Student: The target is ribosomal RNA large subunit methyltransferase H from Thermoflavifilum: MRIVIWAIAKKTAPGLEEAISEYEERLNRFIPMHTELIPPAQPTTDFQAARRIEADRVLQRLREKDYLVLLDEHGKAFSTSEWAAWMTERQMENISRLIFLIGGAYGVDKQLKQKARLMISLSRLTFPHQLARLILTEQLYRVFTILHHQPYHHES

The starting nanobody, numbered sequentially, is: QVQLQESGGGLVQAGGSLRLSCAASGTDLRFNIVGWYRQAPGKERELVAGILSGGATVYADSVKSRFTISRDNAKNTVYLQMNSLKPEDTAVYYCAALDFERAAAEYWGQGTQVTVSS

Backbone model:
């Protein structure tokens, strides 16, 4: 199993690339992982059409043994220990890619919600969409430090 | 229980500076994501600045280079240094913490008023 982060975005936010790369490097010591940027729809006032375009791009990339997780404010919030237990269960299943999708500015179309195996919430606090990748990557690293009985490293 | 207490708000002339403080008890802010939010009358609450548990910082475009978020681990306190204040910075400012050890539980201070006169 490998972890894949899909982010609907044109580029990584300025000033976050170094911090994200650090956590991605640390996470790769435990499990193969990478991030792919999926192009967002062009700016529009027709939000439903934009969500459908972005959903089609995601569905085009999905494979049979993928496990799709959506990041959604209405999703389930896990403690770090619940994340670790959930991750152990996923590693025991026949999953090729464990995929975390960070949706675009328009939200996520119902087709993707129907396809997802889980919806999770990282925070009920409003954060810039670009911060979600950093938060997710840090949380995944923390989970794997628990699974491997290592102390979590804090950078000040 | 977790408590966040803001201080440092007040009235200031445009171009002036203020420093807000958010002191925490019942949680260690080193292991939280801490944000400063503001809400102007008739507007939605917005993130102004944030500091992640690993120390990375983020800022809203409207306050970039004028505001600085920092953390004093010994005092379990997060600060917002606000320089070159503008009338549009007038709002109630809230400190918020996100505790991932408690299933992303969120905690809020009561808010502190910042008023910038022209």
């Amino acid at each position: 199993m490998r972890i894949v982060i899909w982010a609907i975005a044109k580029k990584t936010a300025p000033g976050l690339e170094e911090a994200i790369s650090e956590y991605e490097e640390r996470l790769n010591r435990f499990i193969p992982m990478h991030t792919e940027l999926i192009p967002p729809a062009q700016p529009t006032t027709d939000f439903q059409a934009a969500r459908r375009i972005e959903a089609d791009r995601v569905l085009q990339r999905l494979r049979e043994k993928d496990y799709l997780v959506l990041l959604d404010e209405h999703g389930k919030a896990f403690s770090t220990s619940e994340w670790a237990a959930w991750m152990t269960e996923r590693q025991m299943e026949n999953i090729s890619r464990l995929i975390f999708l960070i949706g675009g500015a328009y939200g996520v179309d119902k087709q993707l919600k129907q396809k997802a195996r889980l919806m999770i919430s990282l925070s009920r606090l409003t954060f810039p969409h670009q911060l979600a990748r950093l938060i997710l990557t840090e949380q995944l690293y923390r989970v794997f430090t628990i699974l491997h009985h290592q102390p979590y490293h804090h950078e000040s | 229980q977790v408590q966040l207490q803001e201080s440092g708000g007040g009235l200031v002339q445009a171009g002036g500076s203020l420093r807000l403080s958010c002191a925490a008890s019942g949680t260690d802010l080193r292991f939280n994501i801490v944000g400063w939010y503001r809400q102007a009358p008739g507007k939605e609450r917005e993130l102004v600045a944030g500091i992640l548990s690993g120390g990375a910082t983020v800022y809203a475009d409207s306050v970039k280079s004028r505001f600085t978020i920092s953390r004093d681990n010994a005092k379990n306190t997060v600060y917002l240094q606000m320089n070159s204040l503008k009338p549009e910075d007038t709002a109630v400012y809230y400190c918020a913490a996100l505790d991932f050890e408690r299933a992303a539980a969120e905690y809020w201070g009561q808010g502190t008023q910042v008023t910038v006169s022209s």

Tutor: All structures and binding changes here are computed predictions, not laboratory measurements.

Student: Would L52→I with G54→A leave the nanobody binding any differently from the starting reference?

Tutor: Yes, more weakly, by prediction. In CDR2, I52 keeps leucine's contact with target L134, and A54 meets target Y23 and E138, which glycine only grazes. Binder F31 loses target H154, but the contacts don't clearly explain the decline.

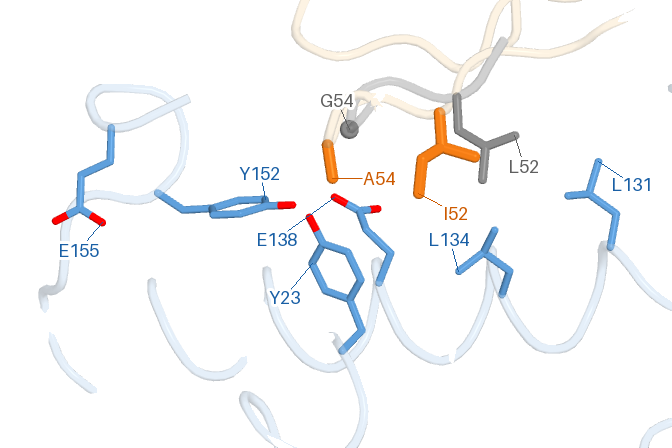
G54→A and L52→I near target Y23, L134 and E138, with old side chains gray, new ones orange and target residues blue. Each close-up shows one of several predicted models, with close polar atoms joined by dashes; some don't hold up in repeat predictions, and the text doesn't count them.

Student: Is the candidate with I51→K and V58→F predicted to bind better, worse or the same?

Tutor: Better, so it becomes the reference. In CDR2, K51 forms a salt bridge with target E155, where isoleucine has no lasting partner. F58 keeps valine's contact with target L131 and extends to P128. Either the charge pairing or the broader nonpolar surface could be responsible.

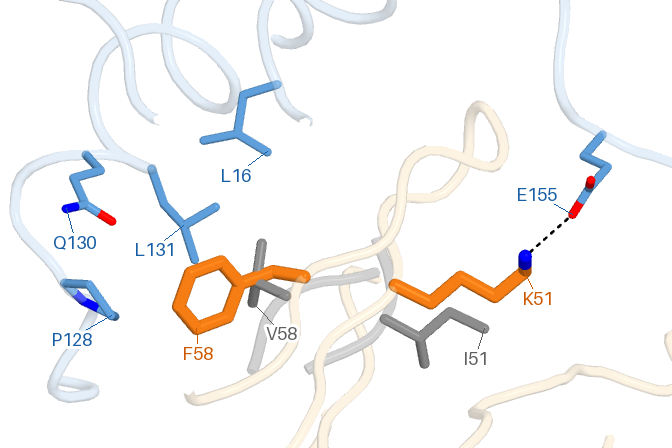
V58→F and I51→K with target P128, L131 and E155.

Student: Tell me if F31→E with F100→P compromises predicted binding.

Tutor: Yes, severely, and the candidate cannot be placed reliably. In the reference, CDR1's F31 lies against target R142 and H154, while CDR3's F100 contacts target L122, I135 and Q139 and hydrogen-bonds to T80 through its backbone. Both rings go, and proline lacks a backbone NH to donate, so either substitution could be costly.

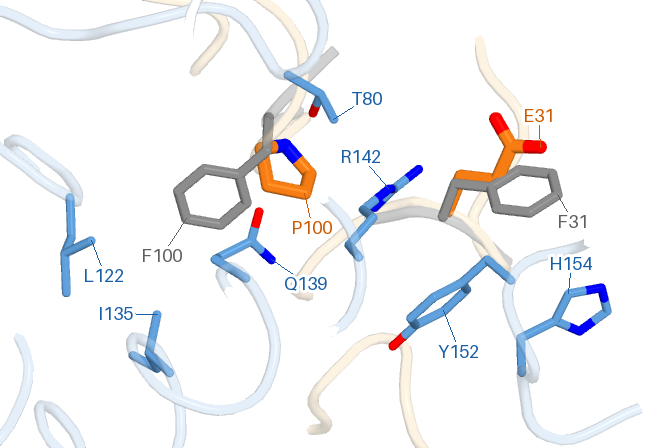
F100→P and F31→E overlaid on the reference pose, with target T80, I135, R142 and H154.

Student: Would L52→F, S53→D and F58→I, all in CDR2, change binding?

Tutor: Yes, it is predicted to weaken. S53 hydrogen-bonds to target E138, Y152 and E155. D53 keeps Y152 and pairs with target R142, but puts negative charge beside E138, which probably offsets that gain. F52 loses leucine's contact with E138, and I58 trades target P128 for L16.

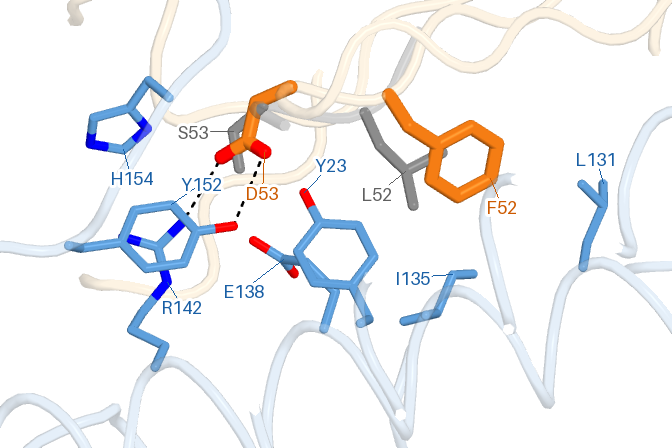
S53→D and L52→F with target I135, E138, R142 and Y152.

Student: Is the candidate with L52→D, F58→M and E106→F better, worse or the same?

Tutor: Far worse in predicted binding, with no dependable placement. Aspartate brings charge where L52 meets target L134, I135 and E138, a likely mismatch. The ring against target P128 and L131 also goes, as does the hydrogen bond from CDR3's E106 to the backbone of target L125.

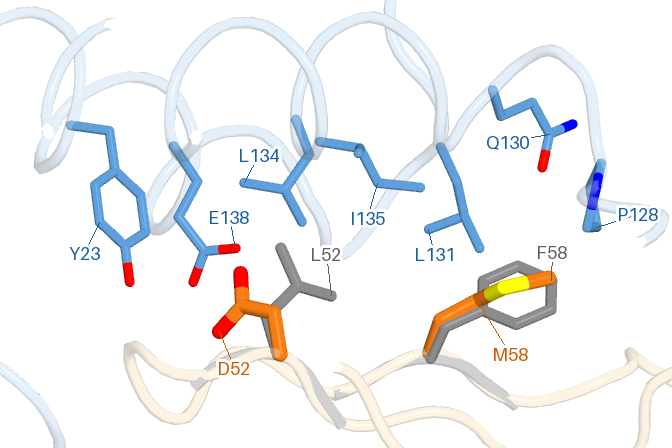
L52→D and F58→M overlaid on the reference pose, with target P128, L131, L134 and E138.

Student: Tell me if L98→I with E106→W compromises binding.

Tutor: Yes, heavily, in the prediction. In CDR3, L98 touches target S123, L125 and F127, whereas I98 keeps only F127. W106 rests against L125 and F127 but loses glutamate's hydrogen bond. Framework Y37 also loses its bond to target T126, suggesting that the fit along this target loop is disturbed.

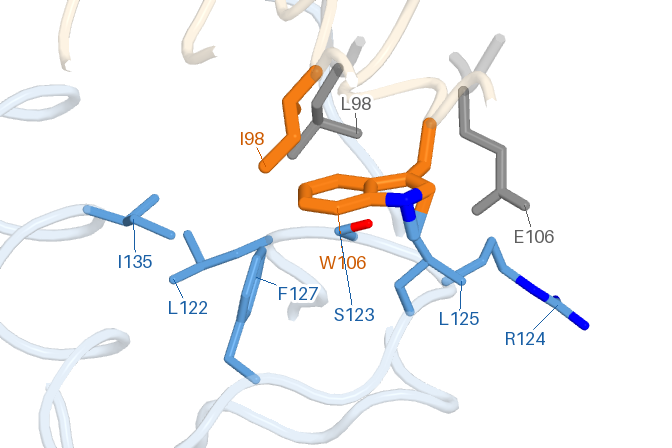
L98→I and E106→W with target S123, L125 and F127.

Student: Would F100→L with E101→K make any difference to binding?

Tutor: Yes, predicted binding is much weaker. L100 keeps a backbone bond to target T80 but no longer reaches L122 or I135. Its CDR3 neighbour E101 forms a salt bridge with target R142, while K101 merely brushes target S79. Lysine probably suits that arginine poorly, though the missing ring may matter too.

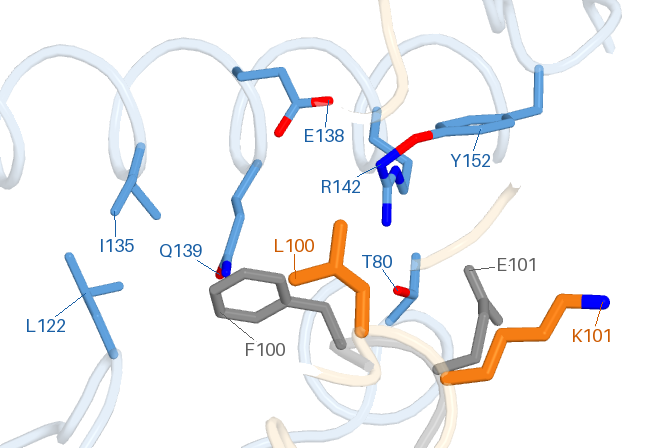
F100→L and E101→K with target T80, L122, I135 and R142.

Student: Is the candidate with K51→I, E101→R and A103→G better, worse or the same?

Tutor: Much worse, as modelled. The salt bridges to target E155 and R142 both disappear, and R101 only skims target S79 and T80. In CDR3, glycine lacks the methyl group that A103 sets against target F78 and S79. Several losses coincide, so none can take the blame alone.

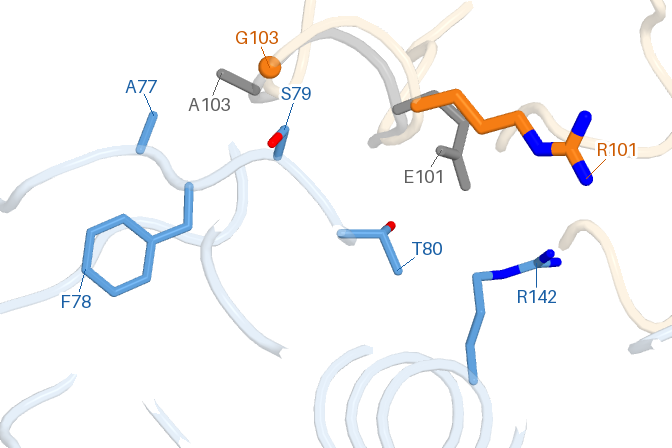
E101→R and A103→G with target F78, S79, T80 and R142.

Student: Tell me if K51→I with A104→G compromises binding.

Tutor: Yes, predicted binding drops. Position 104 in CDR3 hardly meets the target as either residue. I51 forfeits the salt bridge to target E155, and binder S53 loses its bonds to target Y152 and E155. Lysine may help hold CDR2 against the target's tail, although glycine could also loosen CDR3.

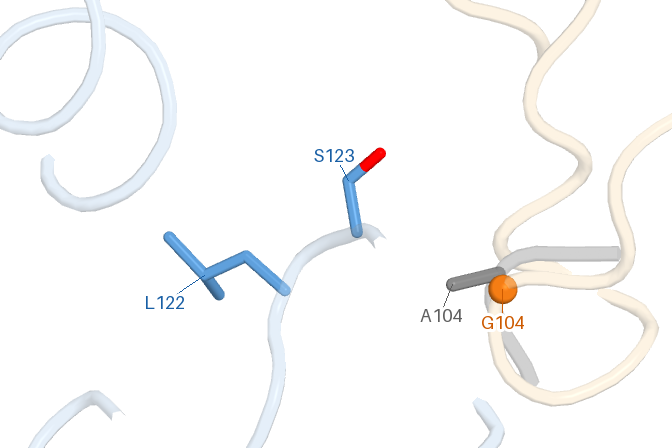
A104→G beside target L122 and S123.

Student: Would L52→F, S53→E and E106→D alter binding?

Tutor: Yes, it is predicted to be far weaker, and the binder's position becomes uncertain. Glutamate replaces a serine bonded to target E138, so like charges may again repel. However, F52 adds bulk near target L134 and I135, and the shorter D106 may not reach the backbone of target L125.

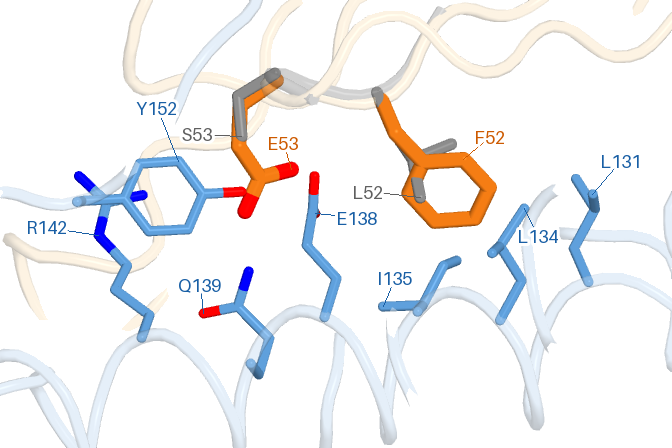
S53→E and L52→F overlaid on the reference pose, with target L134, I135, E138 and Y152.

Student: Is the candidate with F58→L, L98→I and E101→D better, worse or the same?

Tutor: Worse, by prediction. D101 preserves the salt bridge to target R142 and adds a hydrogen bond to T80, while I98 retains leucine's partners this time. L58 keeps target L131 but loses P128, and binder I33 loses target F127. Reduced nonpolar contact is a plausible cause.

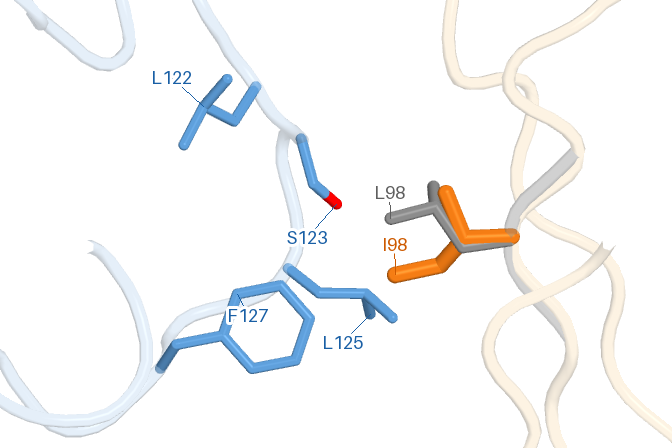
L98→I with target S123, L125 and F127.

Student: Tell me if I33→L, K51→F and F58→Y compromise binding.

Tutor: Yes, predicted binding falls sharply, with no trustworthy arrangement to inspect. In the reference, CDR1's I33 sits against target F127 and I135. Leucine changes that shape, F51 cannot form a salt bridge with target E155, and Y58 adds a hydroxyl near target P128 and L131. Their effects cannot be separated.

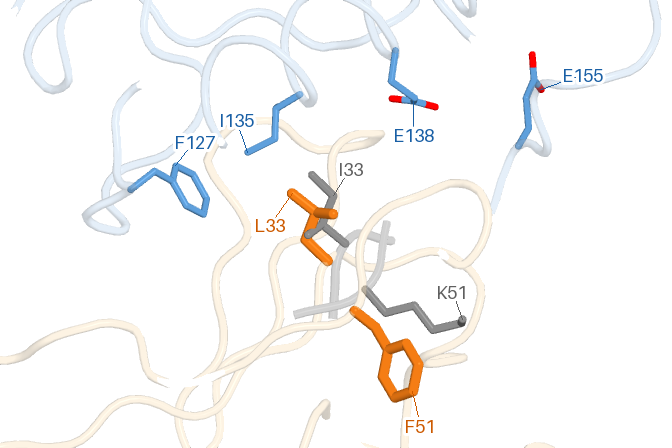
I33→L and K51→F with target F127, I135 and E155.

Student: Would G54→L with A96→L leave binding any different?

Tutor: Yes, stronger in the prediction, making this the reference. L54 keeps glycine's backbone bond to target E138 and nestles against Y23, R26, Y141 and H153. In CDR3, L96 reaches target L125, which alanine misses in the previous reference. Filling these spaces seems to outweigh losses at target T126, F127 and P128, though neither leucine is tried alone.

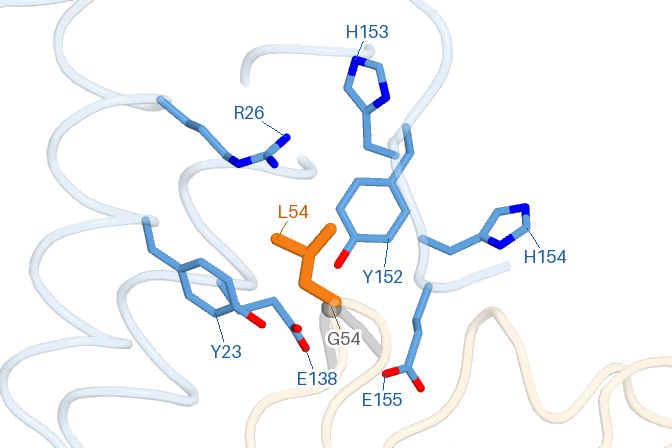
G54→L with target Y23, R26, E138 and H153.

Student: Is the candidate with G55→R and F58→L better, worse or the same?

Tutor: Far worse in modelled binding. CDR2's G55 only grazes the target. R55 gains a salt bridge with target E22 but approaches the positive R26. L58 again misses target P128, and binder L52 loses target I135 and E138. The new charge pair apparently cannot compensate.

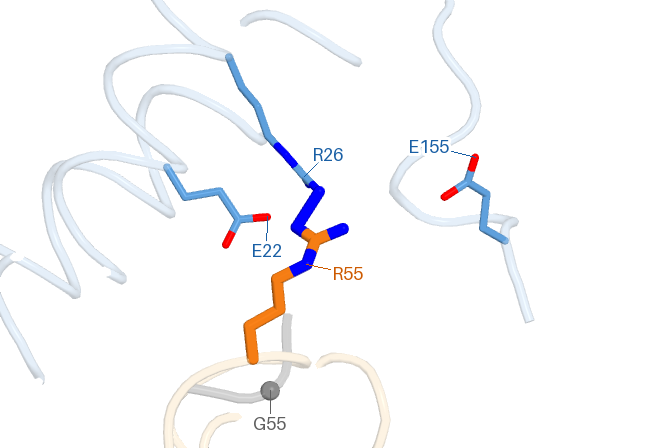
G55→R with target E22, R26 and E155.

Student: Tell me if G55→E with F58→Y compromises binding.

Tutor: Yes, it is expected to weaken. E55 finds no lasting partner, and Y58 keeps target L131 but loses P128, so a ring alone does not secure that contact. Binder R30 and F31 also lose contacts with the target's tail. With either charge at 55, position 58 changes too, leaving the cause unresolved.

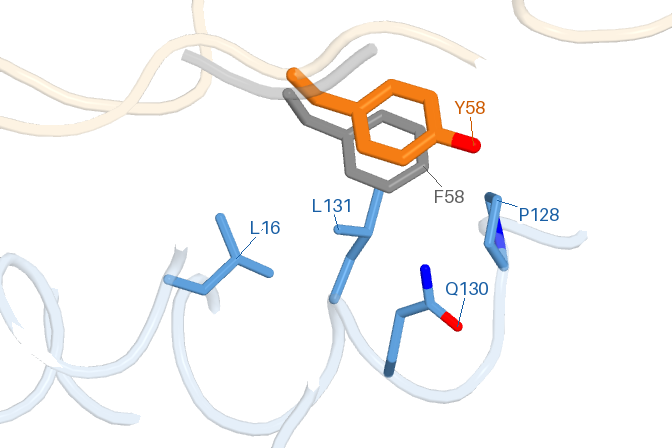
F58→Y with target L16, P128 and L131.

Student: Would F100→V with E106→L affect binding?

Tutor: Yes, it is predicted to be much weaker. L106 touches target L125 as glutamate does. V100 meets target Q139 and R142 but loses L122, I135 and the backbone bonds to T80. As with leucine at 100, the smaller side chain seems unable to span this site.

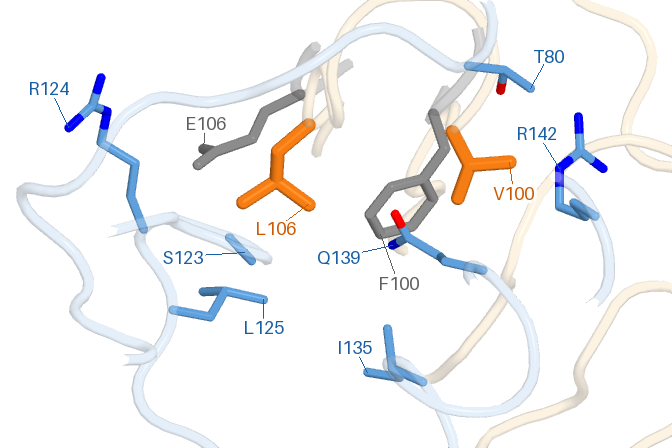
F100→V and E106→L with target T80, L125, I135 and Q139.

Student: Is the candidate with N32→F, I33→V and F100→Y better, worse or the same?

Tutor: Better in predicted binding, and it becomes the reference. Y100 keeps the ring's contacts with target L122, I135 and Q139 and adds a hydrogen bond to L122's backbone. In CDR1, neither residue at 32 engages the target steadily, and V33 touches target I135 less than isoleucine does. Tyrosine's hydroxyl is a plausible contributor, but its effect is not isolated.

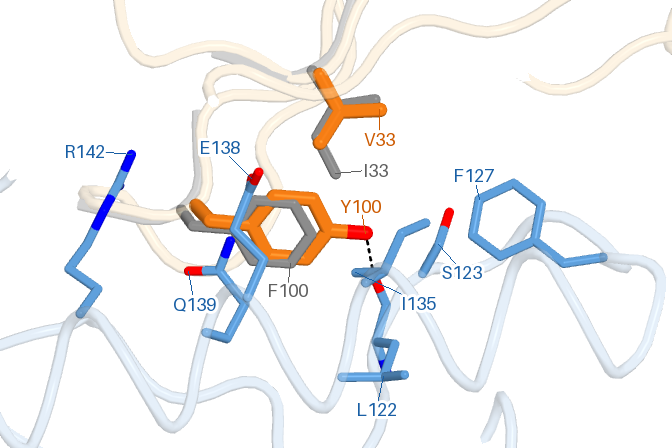
F100→Y and I33→V with target L122, I135 and Q139.

Student: Which design is best overall?

Tutor: This last one, carrying N32→F, I33→V, I51→K, G54→L, V58→F, A96→L and F100→Y. It has a confidently modelled interface and far better predicted binding than the start: QVQLQESGGGLVQAGGSLRLSCAASGTDLRFFVVGWYRQAPGKERELVAGKLSLGATFYADSVKSRFTISRDNAKNTVYLQMNSLKPEDTAVYYCLALDYERAAAEYWGQGTQVTVSS

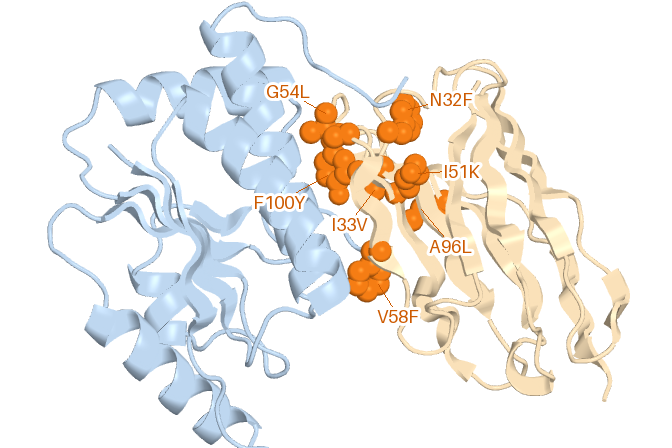
The whole final complex, with target pale blue, binder pale orange and side chains differing from the start as orange spheres.

Student: What does this target want from a binder?

Tutor: The predictions favor broad nonpolar contact with well-placed polar partners, though the substitutions always come in groups. In CDR2, they favor lysine at 51 for target E155, leucine at 52 for L134 and I135, a small neutral serine at 53 beside E138, leucine at 54 against Y23 and Y141, and phenylalanine at 58 over P128 and L131. CDR1's F31 covers target Y152 and H154.

In CDR3, they favor leucines at 96 and 98 for target L125 and F127, an aromatic residue at 100 spanning L122, I135 and Q139, and glutamates at 101 and 106 beside R142 and L125 respectively. They argue against acids at 52 or 53, charge at 55, small side chains at 100, positive charge at 101, and gaining a salt bridge by crowding a like charge.